Fitting a nanobody to an Rhs protein

A site that mixes charged and greasy side chains sets a binder an awkward problem: it has to cover the hydrophobic patches without stranding polar groups away from water. Our target, the Type IV secretion protein Rhs from Pseudomonadota, offers such a surface, built from helices and nearby loops. All structures and binding effects here are computed predictions, not laboratory measurements.

The target, possibly one domain of the full protein: MEKPTVENAELKNLIDDLYRPNAKVGSGSTADAVRYELSTGEKVGGRGHIQKAEQYSESLQRWLNKNPSASPGDRAAAENVLKDLQRALRGE

The starting nanobody: QLQLVESGGGLVQAGGSMRLSCAASGSISTRIMGWHRQAPGKQRELVAAIPGDFTTYDDSVKGRFTISRDNTKNTVYLQMNSLKVEDTAVYYCARVRDVRTMTFYWGQGTQVTVSS

The predicted pose of the binder on its target:
Amino acid sequence: MEKPTVENAELKNLIDDLYRPNAKVGSGSTADAVRYELSTGEKVGGRGHIQKAEQYSESLQRWLNKNPSASPGDRAAAENVLKDLQRALRGE
Amino acid sequence: QLQLVESGGGLVQAGGSMRLSCAASGSISTRIMGWHRQAPGKQRELVAAIPGDFTTYDDSVKGRFTISRDNTKNTVYLQMNSLKVEDTAVYYCARVRDVRTMTFYWGQGTQVTVSS
């Protein structure tokens, strides 16, 4: 999934941590790094991404729970990134 | 349970082409799929995979092999061009079974033999 643009500062920090600049694997997302590692047995950038994907899925869920009044655009972005991480963690 | 059935293998001369098919008994839409091969006396190795919306290839086959899929037919393909004798192997279709243990569902394999 391509990196979304968001307004909320906390959400932006979470999204920025989940995407590499100058992507070499897919969209540069942590989700695509997980997909690559599952397919190849090789680590993107010499690091495993499954634990990061799990930790950030929890952080995105907490953000969504704490921010029911955030903009529809920000909430949709958070939900879509969360779903992308969850799909990668299921081998999708 | 999910079944994967490979077909399209056989004998081919070096420099030739061959297309392998992997028919799945269930939906492969959105699933990570791959082709692996095992040459005699060697370990099974990745050839190509289609994770998410991108593809990845072993360096030994880049520019010669192309992985693709047709989700409406639940089928994954491997187009193999410019075949070399060292491409001789049993080719297996794979789908990730368990992320944490990195285990796979496997087909029974199809033999590809490249003669000089």
């Amino acid at each position: 999934m391509e990196k979304p643009t968001v307004e909320n500062a906390e959400l932006k920090n979470l999204i920025d941590d989940l995407y590499r600049p100058n992507a070499k694997v897919g969209s540069g997302s942590t989700a695509d790094a997980v997909r690559y590692e599952l397919s190849t047995g090789e680590k993107v950038g010499g690091r495993g991404h499954i634990q990061k994907a799990e930790q950030y899925s929890e952080s995105l869920q907490r953000w969504l729970n704490k921010n029911p009044s955030a903009s529809p655009g920000d909430r949709a972005a958070a939900e879509n990134v969360l779903k992308d991480l969850q799909r990668a963690l299921r081998g999708e | 349970q999910l079944q994967l059935v490979e077909s399209g293998g056989g004998l081919v001369q070096a420099g030739g082409s061959m297309r392998l098919s992997c028919a799945a008994s269930g939906s492969i839409s959105t699933r990570i799929m791959g082709w692996h091969r095992q040459a005699p006396g060697k370990q099974r190795e990745l050839v190509a995979a289609i994770p998410g919306d991108f593809t990845t290839y072993d360096d030994s086959v880049k520019g010669r092999f192309t992985i693709s899929r047709d989700n409406t037919k639940n089928t994954v393909y491997l187009q193999m061009n410019s075949l070399k004798v060292e491409d001789t192997a049993v080719y297996y279709c794979a789908r990730v079974r368990d992320v944490r243990t990195m285990t796979f569902y496997w087909g029974q394999g199809t033999q590809v033999t490249v003669s000089s």

Numbering runs sequentially along each chain, with no antibody scheme. At each step, a script mutates the best design so far, whose binding loops are CDR1, CDR2 and CDR3.

Is the nanobody expected to keep, gain or lose binding with glutamine in place of Gly52 and methionine in place of Arg100? It likely loses a great deal. Gly52 in CDR2 grazes the target's Arg35, while Arg100 in CDR3 forms a salt bridge with target Glu54. The variant has no reliable placement on the target. Added bulk or lost charge could be responsible, and the starting design stays.

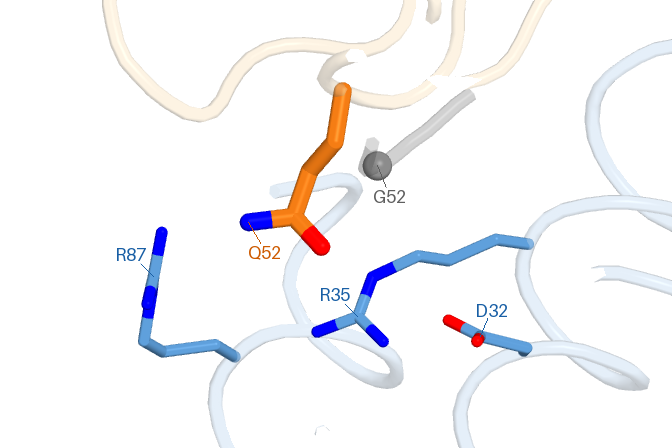
Glutamine in place of Gly52, overlaid on the earlier pose, with the old residue gray, the new orange, and target Asp32, Arg35 and Arg87 blue. Here and below, any dashes link polar atoms that lie close in one sampled model; some don't hold up in repeat predictions, and the text doesn't count them.

Is arginine in place of Thr30 likely to hurt the interaction? No, it should help, and it is carried forward. In CDR1, threonine only brushes the target's Arg87, Gly91 and Glu92. The new arginine sits near Arg87, where like charges would ordinarily repel, so the contacts do not explain the gain.

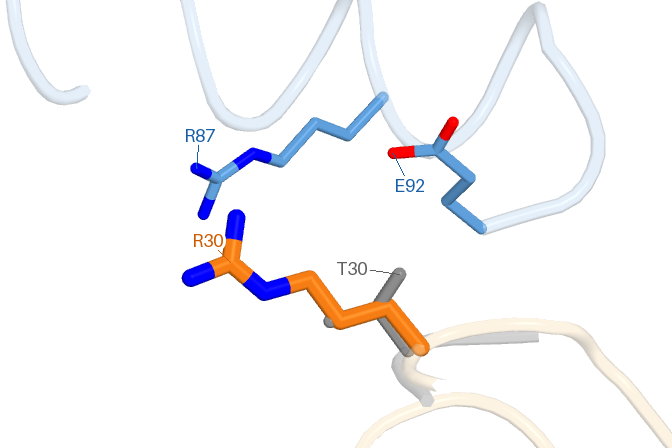
Arginine in place of Thr30, beside target Arg87 and Glu92.

Does asparagine in place of Ala49 weaken predicted binding? Yes, severely, so alanine stays. This CDR2 residue lightly touches the target's Ser39, and with asparagine no convincing complex emerges. There may be too little room for a larger, polar side chain.

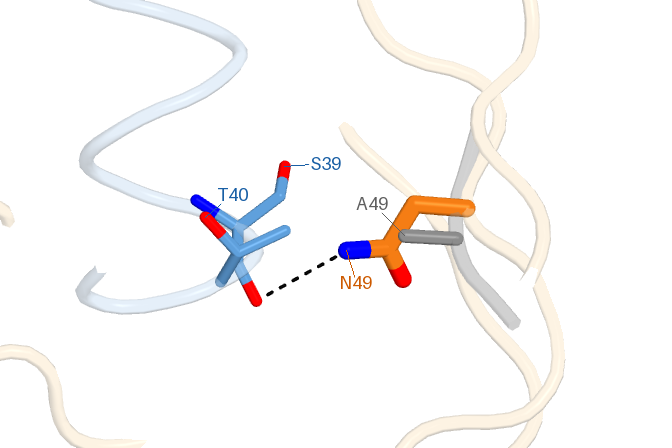
Asparagine in place of Ala49, near target Ser39 and Thr40.

Do aspartates in place of Pro51 and Met102 undermine the best design so far? Yes, predicted binding falls sharply, and both are dropped. Pro51 in CDR2 rests against the target's Arg35, and Met102 in CDR3 against its Leu38 and Gly41. The variant's position is uncertain. Putting charges where nonpolar side chains pack is plausibly costly, though neither mutation is tested alone.

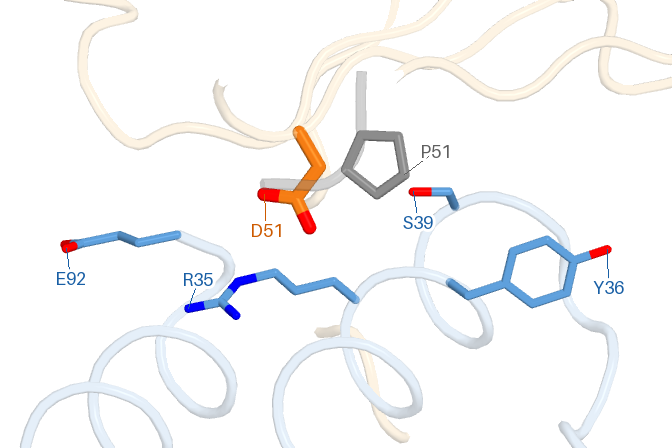
Aspartate in place of Pro51, overlaid on the earlier pose with target Arg35, Tyr36, Ser39 and Glu92.

Where does lysine in place of Pro51 land relative to the best design so far? Far below it in predicted binding. Proline's contact with target Arg35 again gives way to an unresolved complex. With both charges faring badly, this spot may need proline's compact shape or rigid backbone, and proline remains.

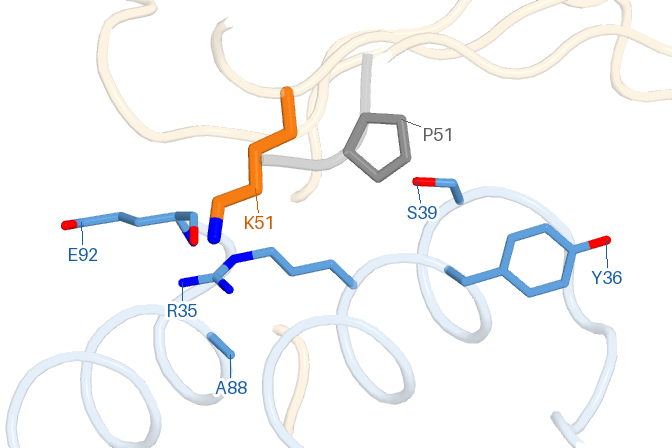
Lysine in place of Pro51, overlaid on the earlier pose with target Arg35, Tyr36, Ser39, Ala88 and Glu92.

Should we expect binding to hold, rise or fall with valine in place of Ile32 and arginine in place of Phe104? It likely falls, and neither is kept. In CDR1, valine retains the contact with target Arg35 and the backbone hydrogen bond to Gly91, but trades Leu38 and Glu92 for Ser39. In CDR3, arginine hydrogen bonds to the backbone of target Leu38, which phenylalanine only grazes. The binder's Arg31 also loses its bond to the backbone of target Arg90, so the losses may outweigh the additions.

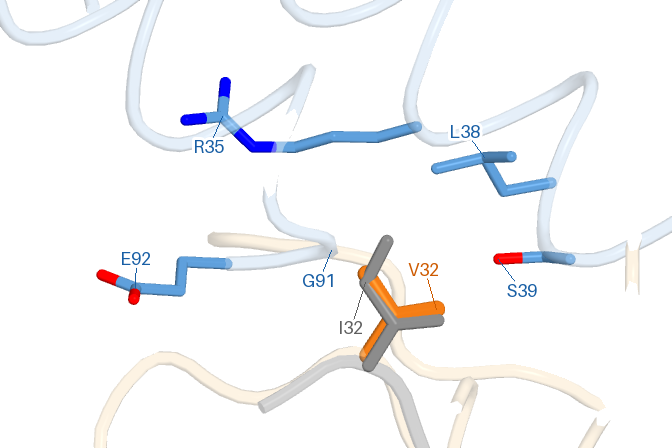
Valine in place of Ile32, among target Arg35, Leu38, Ser39, Gly91 and Glu92.

Are lysine in place of Arg31 and isoleucine in place of Thr56 likely to harm the interaction? No, they should improve it, and both are kept. Lys31 in CDR1 preserves the salt bridge to target Glu92, though it gives up arginine's packing there and its bond to the Arg90 backbone. Ile56 in CDR2 meets target Tyr36 as threonine does, perhaps suiting the ring better with its greasier surface. Meanwhile, the binder's Arg30 gains a salt bridge to Glu92, and its Phe54 shifts from target Tyr36 to Arg35. The credit belongs to the pair.

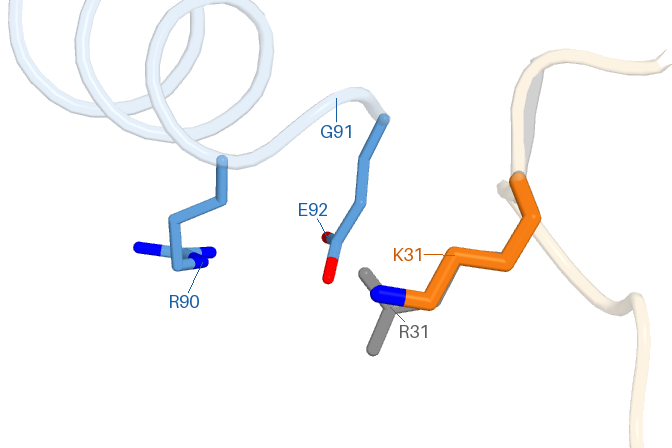
Lysine in place of Arg31, beside target Arg90, Gly91 and Glu92.

Does a variant with glutamate in place of Lys31 and leucine in place of Val99 bind less well? Yes, it is predicted to bind far less well and is discarded. Lys31 pairs with target Glu92, while Val99 in CDR3 nestles among the target's Leu38, Ile50, Leu89 and Arg90. The variant finds no dependable pose. Repulsion between glutamates is a reasonable suspect, as is crowding by leucine.

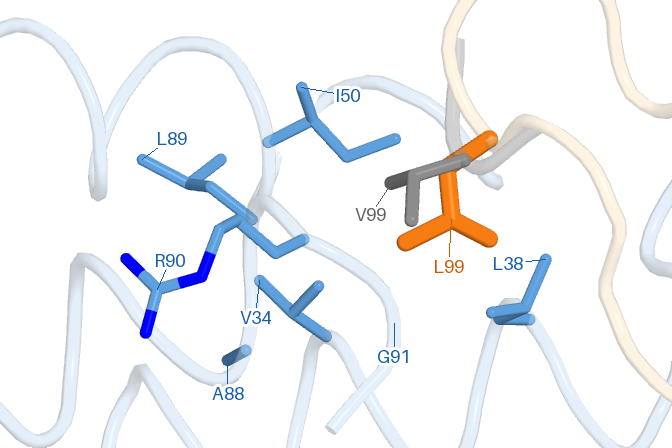
Leucine in place of Val99, overlaid on the earlier pose with target residues including Leu38, Ile50, Leu89 and Arg90.

Does serine in place of Gly52 undercut what the design already does well? No, it keeps pace in the prediction. Serine turns a glancing touch on target Arg35 into closer packing, so a small side chain seems to fit. With no clear gain, glycine stays.

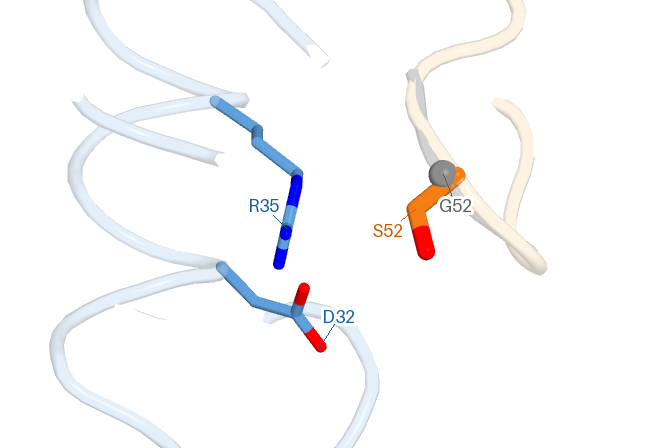
Serine in place of Gly52, near target Asp32 and Arg35.

Where do arginine in place of Ile56 and lysine in place of Arg100 leave predicted binding? Far below that of the best design so far, which stands. Arg56 still lies against target Tyr36, and Lys100 keeps a faint contact with target Glu54 while losing one with Arg47. The binder's Phe54 slips back from target Arg35 to Tyr36. Charge may be unwelcome at position 56, but these modest shifts hardly explain so large a drop.

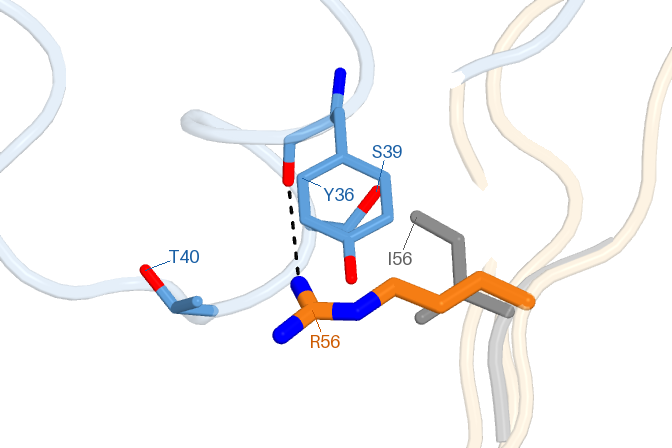
Arginine in place of Ile56, beside target Tyr36, Ser39 and Thr40.

Is proline in place of Val99 expected to preserve, strengthen or weaken binding? It likely preserves it. Proline holds on to the target's Leu38 and Arg90 but lets go of Ile50 and Leu89, while the binder's Arg30 settles against target Arg87. These changes may offset each other, and valine is retained.

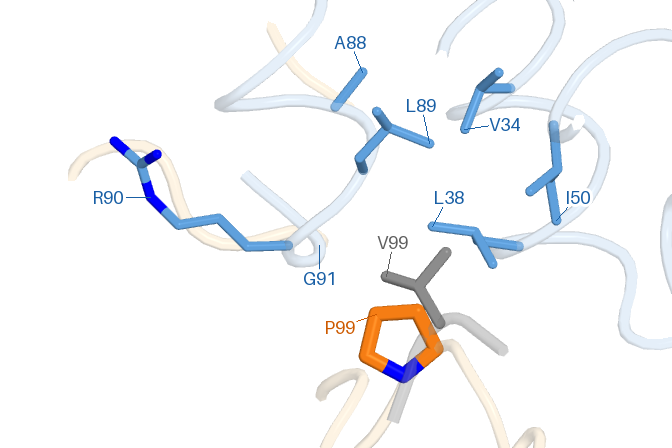
Proline in place of Val99, among target residues including Leu38, Ile50, Leu89 and Arg90.

Would leucines in place of Arg30 and Phe54 hurt the interaction? Yes, they likely do, and both are set aside. Leu30 touches target Glu92 but cannot form arginine's salt bridge. In CDR2, Leu54 reaches the target's Gly26 and Asp32 but misses Val25 and Arg35, which the ring also covers. A new bond from the binder's Lys31 to the backbone of target Arg90 apparently fails to compensate.

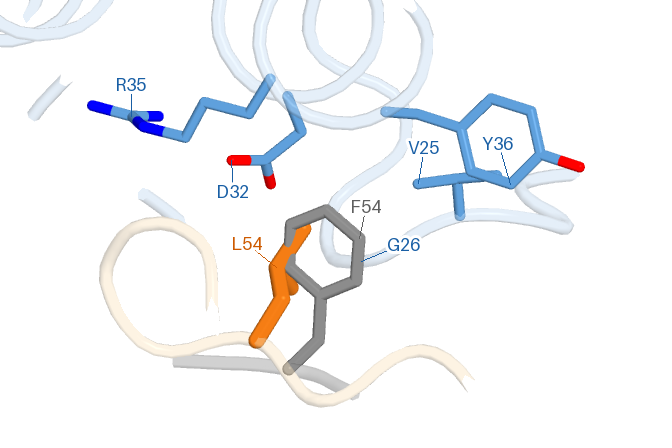
Leucine in place of Phe54, near target Val25, Gly26, Asp32, Arg35 and Tyr36.

Is the nanobody predicted to bind less well with isoleucine in place of Val99? Yes, so valine stays. Isoleucine keeps the target's Leu38 and Leu89 but loses Ile50 and Arg90, and the salt bridge from binder Arg30 to target Glu92 disappears. Even one extra carbon may spoil the fit here.

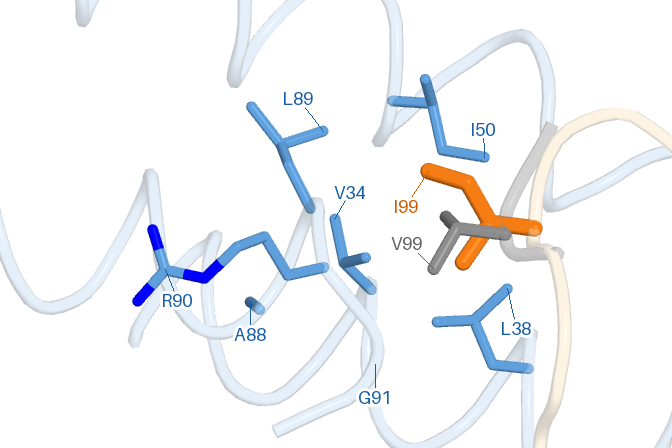
Isoleucine in place of Val99, among target residues including Leu38, Ile50, Leu89 and Arg90.

Do asparagine in place of Ile32 and glycine in place of Asp98 undermine the best design so far? No, they are predicted to build on it, and both are carried forward. Asn32 swaps isoleucine's packing for hydrogen bonds to the target's Ser39 and Arg35 backbone, keeping the backbone bond to Gly91. In CDR3, Asp98 has no steady partner, whereas glycine skims the target's Leu38 and Leu89 through Gly91. The binder's Arg30 trades its Glu92 salt bridge for packing against target Arg87. Better polar pairing and a more pliable loop could each contribute.

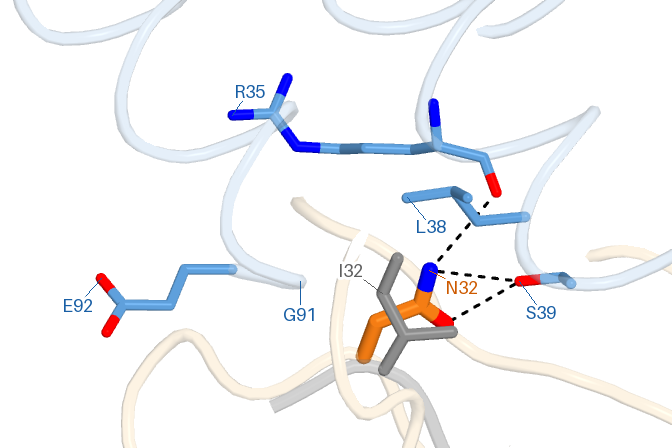
Asparagine in place of Ile32, among target Arg35, Leu38, Ser39, Gly91 and Glu92.

Where does tyrosine in place of Phe54 land against the best design so far? Below it in modelled binding, so phenylalanine remains. Tyrosine keeps the same packing partners and adds hydrogen bonds to the backbone of target Asp32 and Tyr36, while binder Arg30 regains its salt bridge to target Glu92. The contacts do not account for the loss, although stripping water from the hydroxyl may carry a cost.

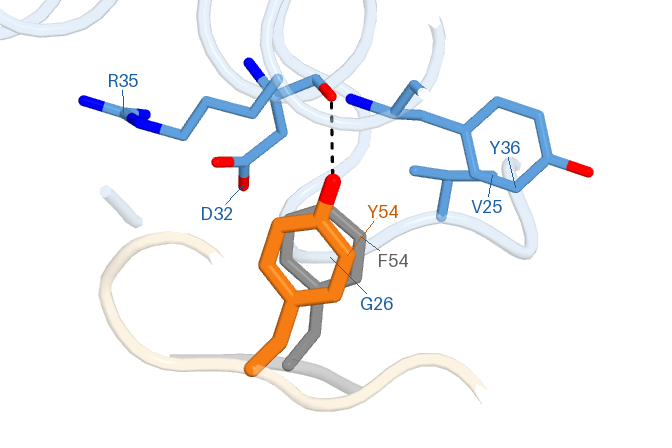
Tyrosine in place of Phe54, near target Val25, Gly26, Asp32, Arg35 and Tyr36.

Is a variant with isoleucine in place of Val99 and valine in place of Met102 expected to keep, gain or lose binding? It likely loses binding and is not kept. Ile99 retains packing and a backbone bond with target Leu89 but leaves Leu38 and Ile50. Val102 lacks methionine's contact with Ile50 and merely brushes Leu38. The binder's Lys31 also loses its salt bridge to target Glu92, and its Val96 stops packing against target Gly91. CDR3 seems to fit the hydrophobic patch less well.

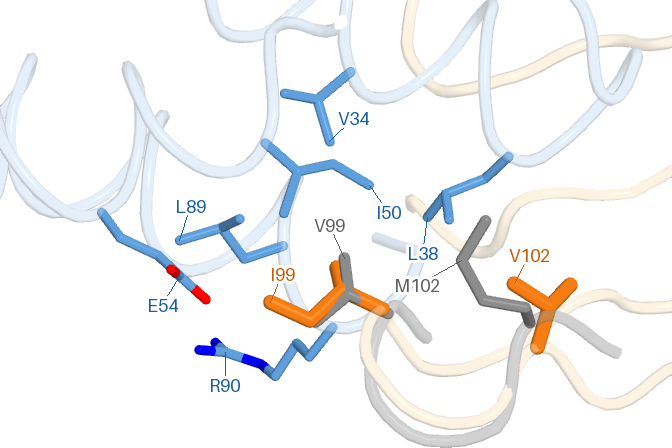
Isoleucine in place of Val99 and valine in place of Met102, with target residues including Leu38, Ile50 and Leu89.

The best design overall carries Arg30, Lys31, Asn32, Ile56 and Gly98. It is predicted to bind far better than the start, with moderate confidence in the modelled interface.

Its sequence: QLQLVESGGGLVQAGGSMRLSCAASGSISRKNMGWHRQAPGKQRELVAAIPGDFTIYDDSVKGRFTISRDNTKNTVYLQMNSLKVEDTAVYYCARVRGVRTMTFYWGQGTQVTVSS

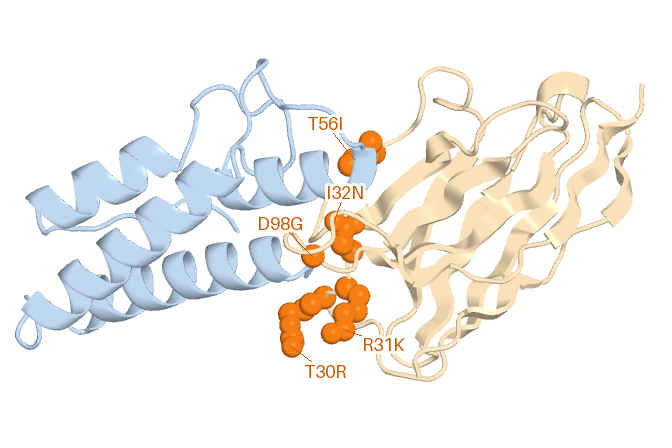
The final complex, with the target pale blue, the binder pale orange and the mutated side chains as orange spheres.

What does this target want? In CDR1, the predictions favor polar side chains: arginine at 30, a positive charge at 31 facing target Glu92, and asparagine at 32 bonding to the target's Arg35, Ser39 and Gly91. In CDR2, they favor proline at 51 and phenylalanine at 54 against target Arg35, isoleucine at 56 against target Tyr36 and Thr40, and small residues at 49 and 52. In CDR3, they favor glycine at 98, compact valine or proline at 99, and methionine at 102, around the target's Leu38, Ile50 and Leu89. The preferences at 31, 32, 56, 98 and 102 rest on paired mutations.

The predictions discourage charge at binder position 51, extra bulk at 49 or 99, and a hydroxyl on the ring at 54. Less certainly, they also argue against an acid at 31, arginine at 56, or replacing Arg100.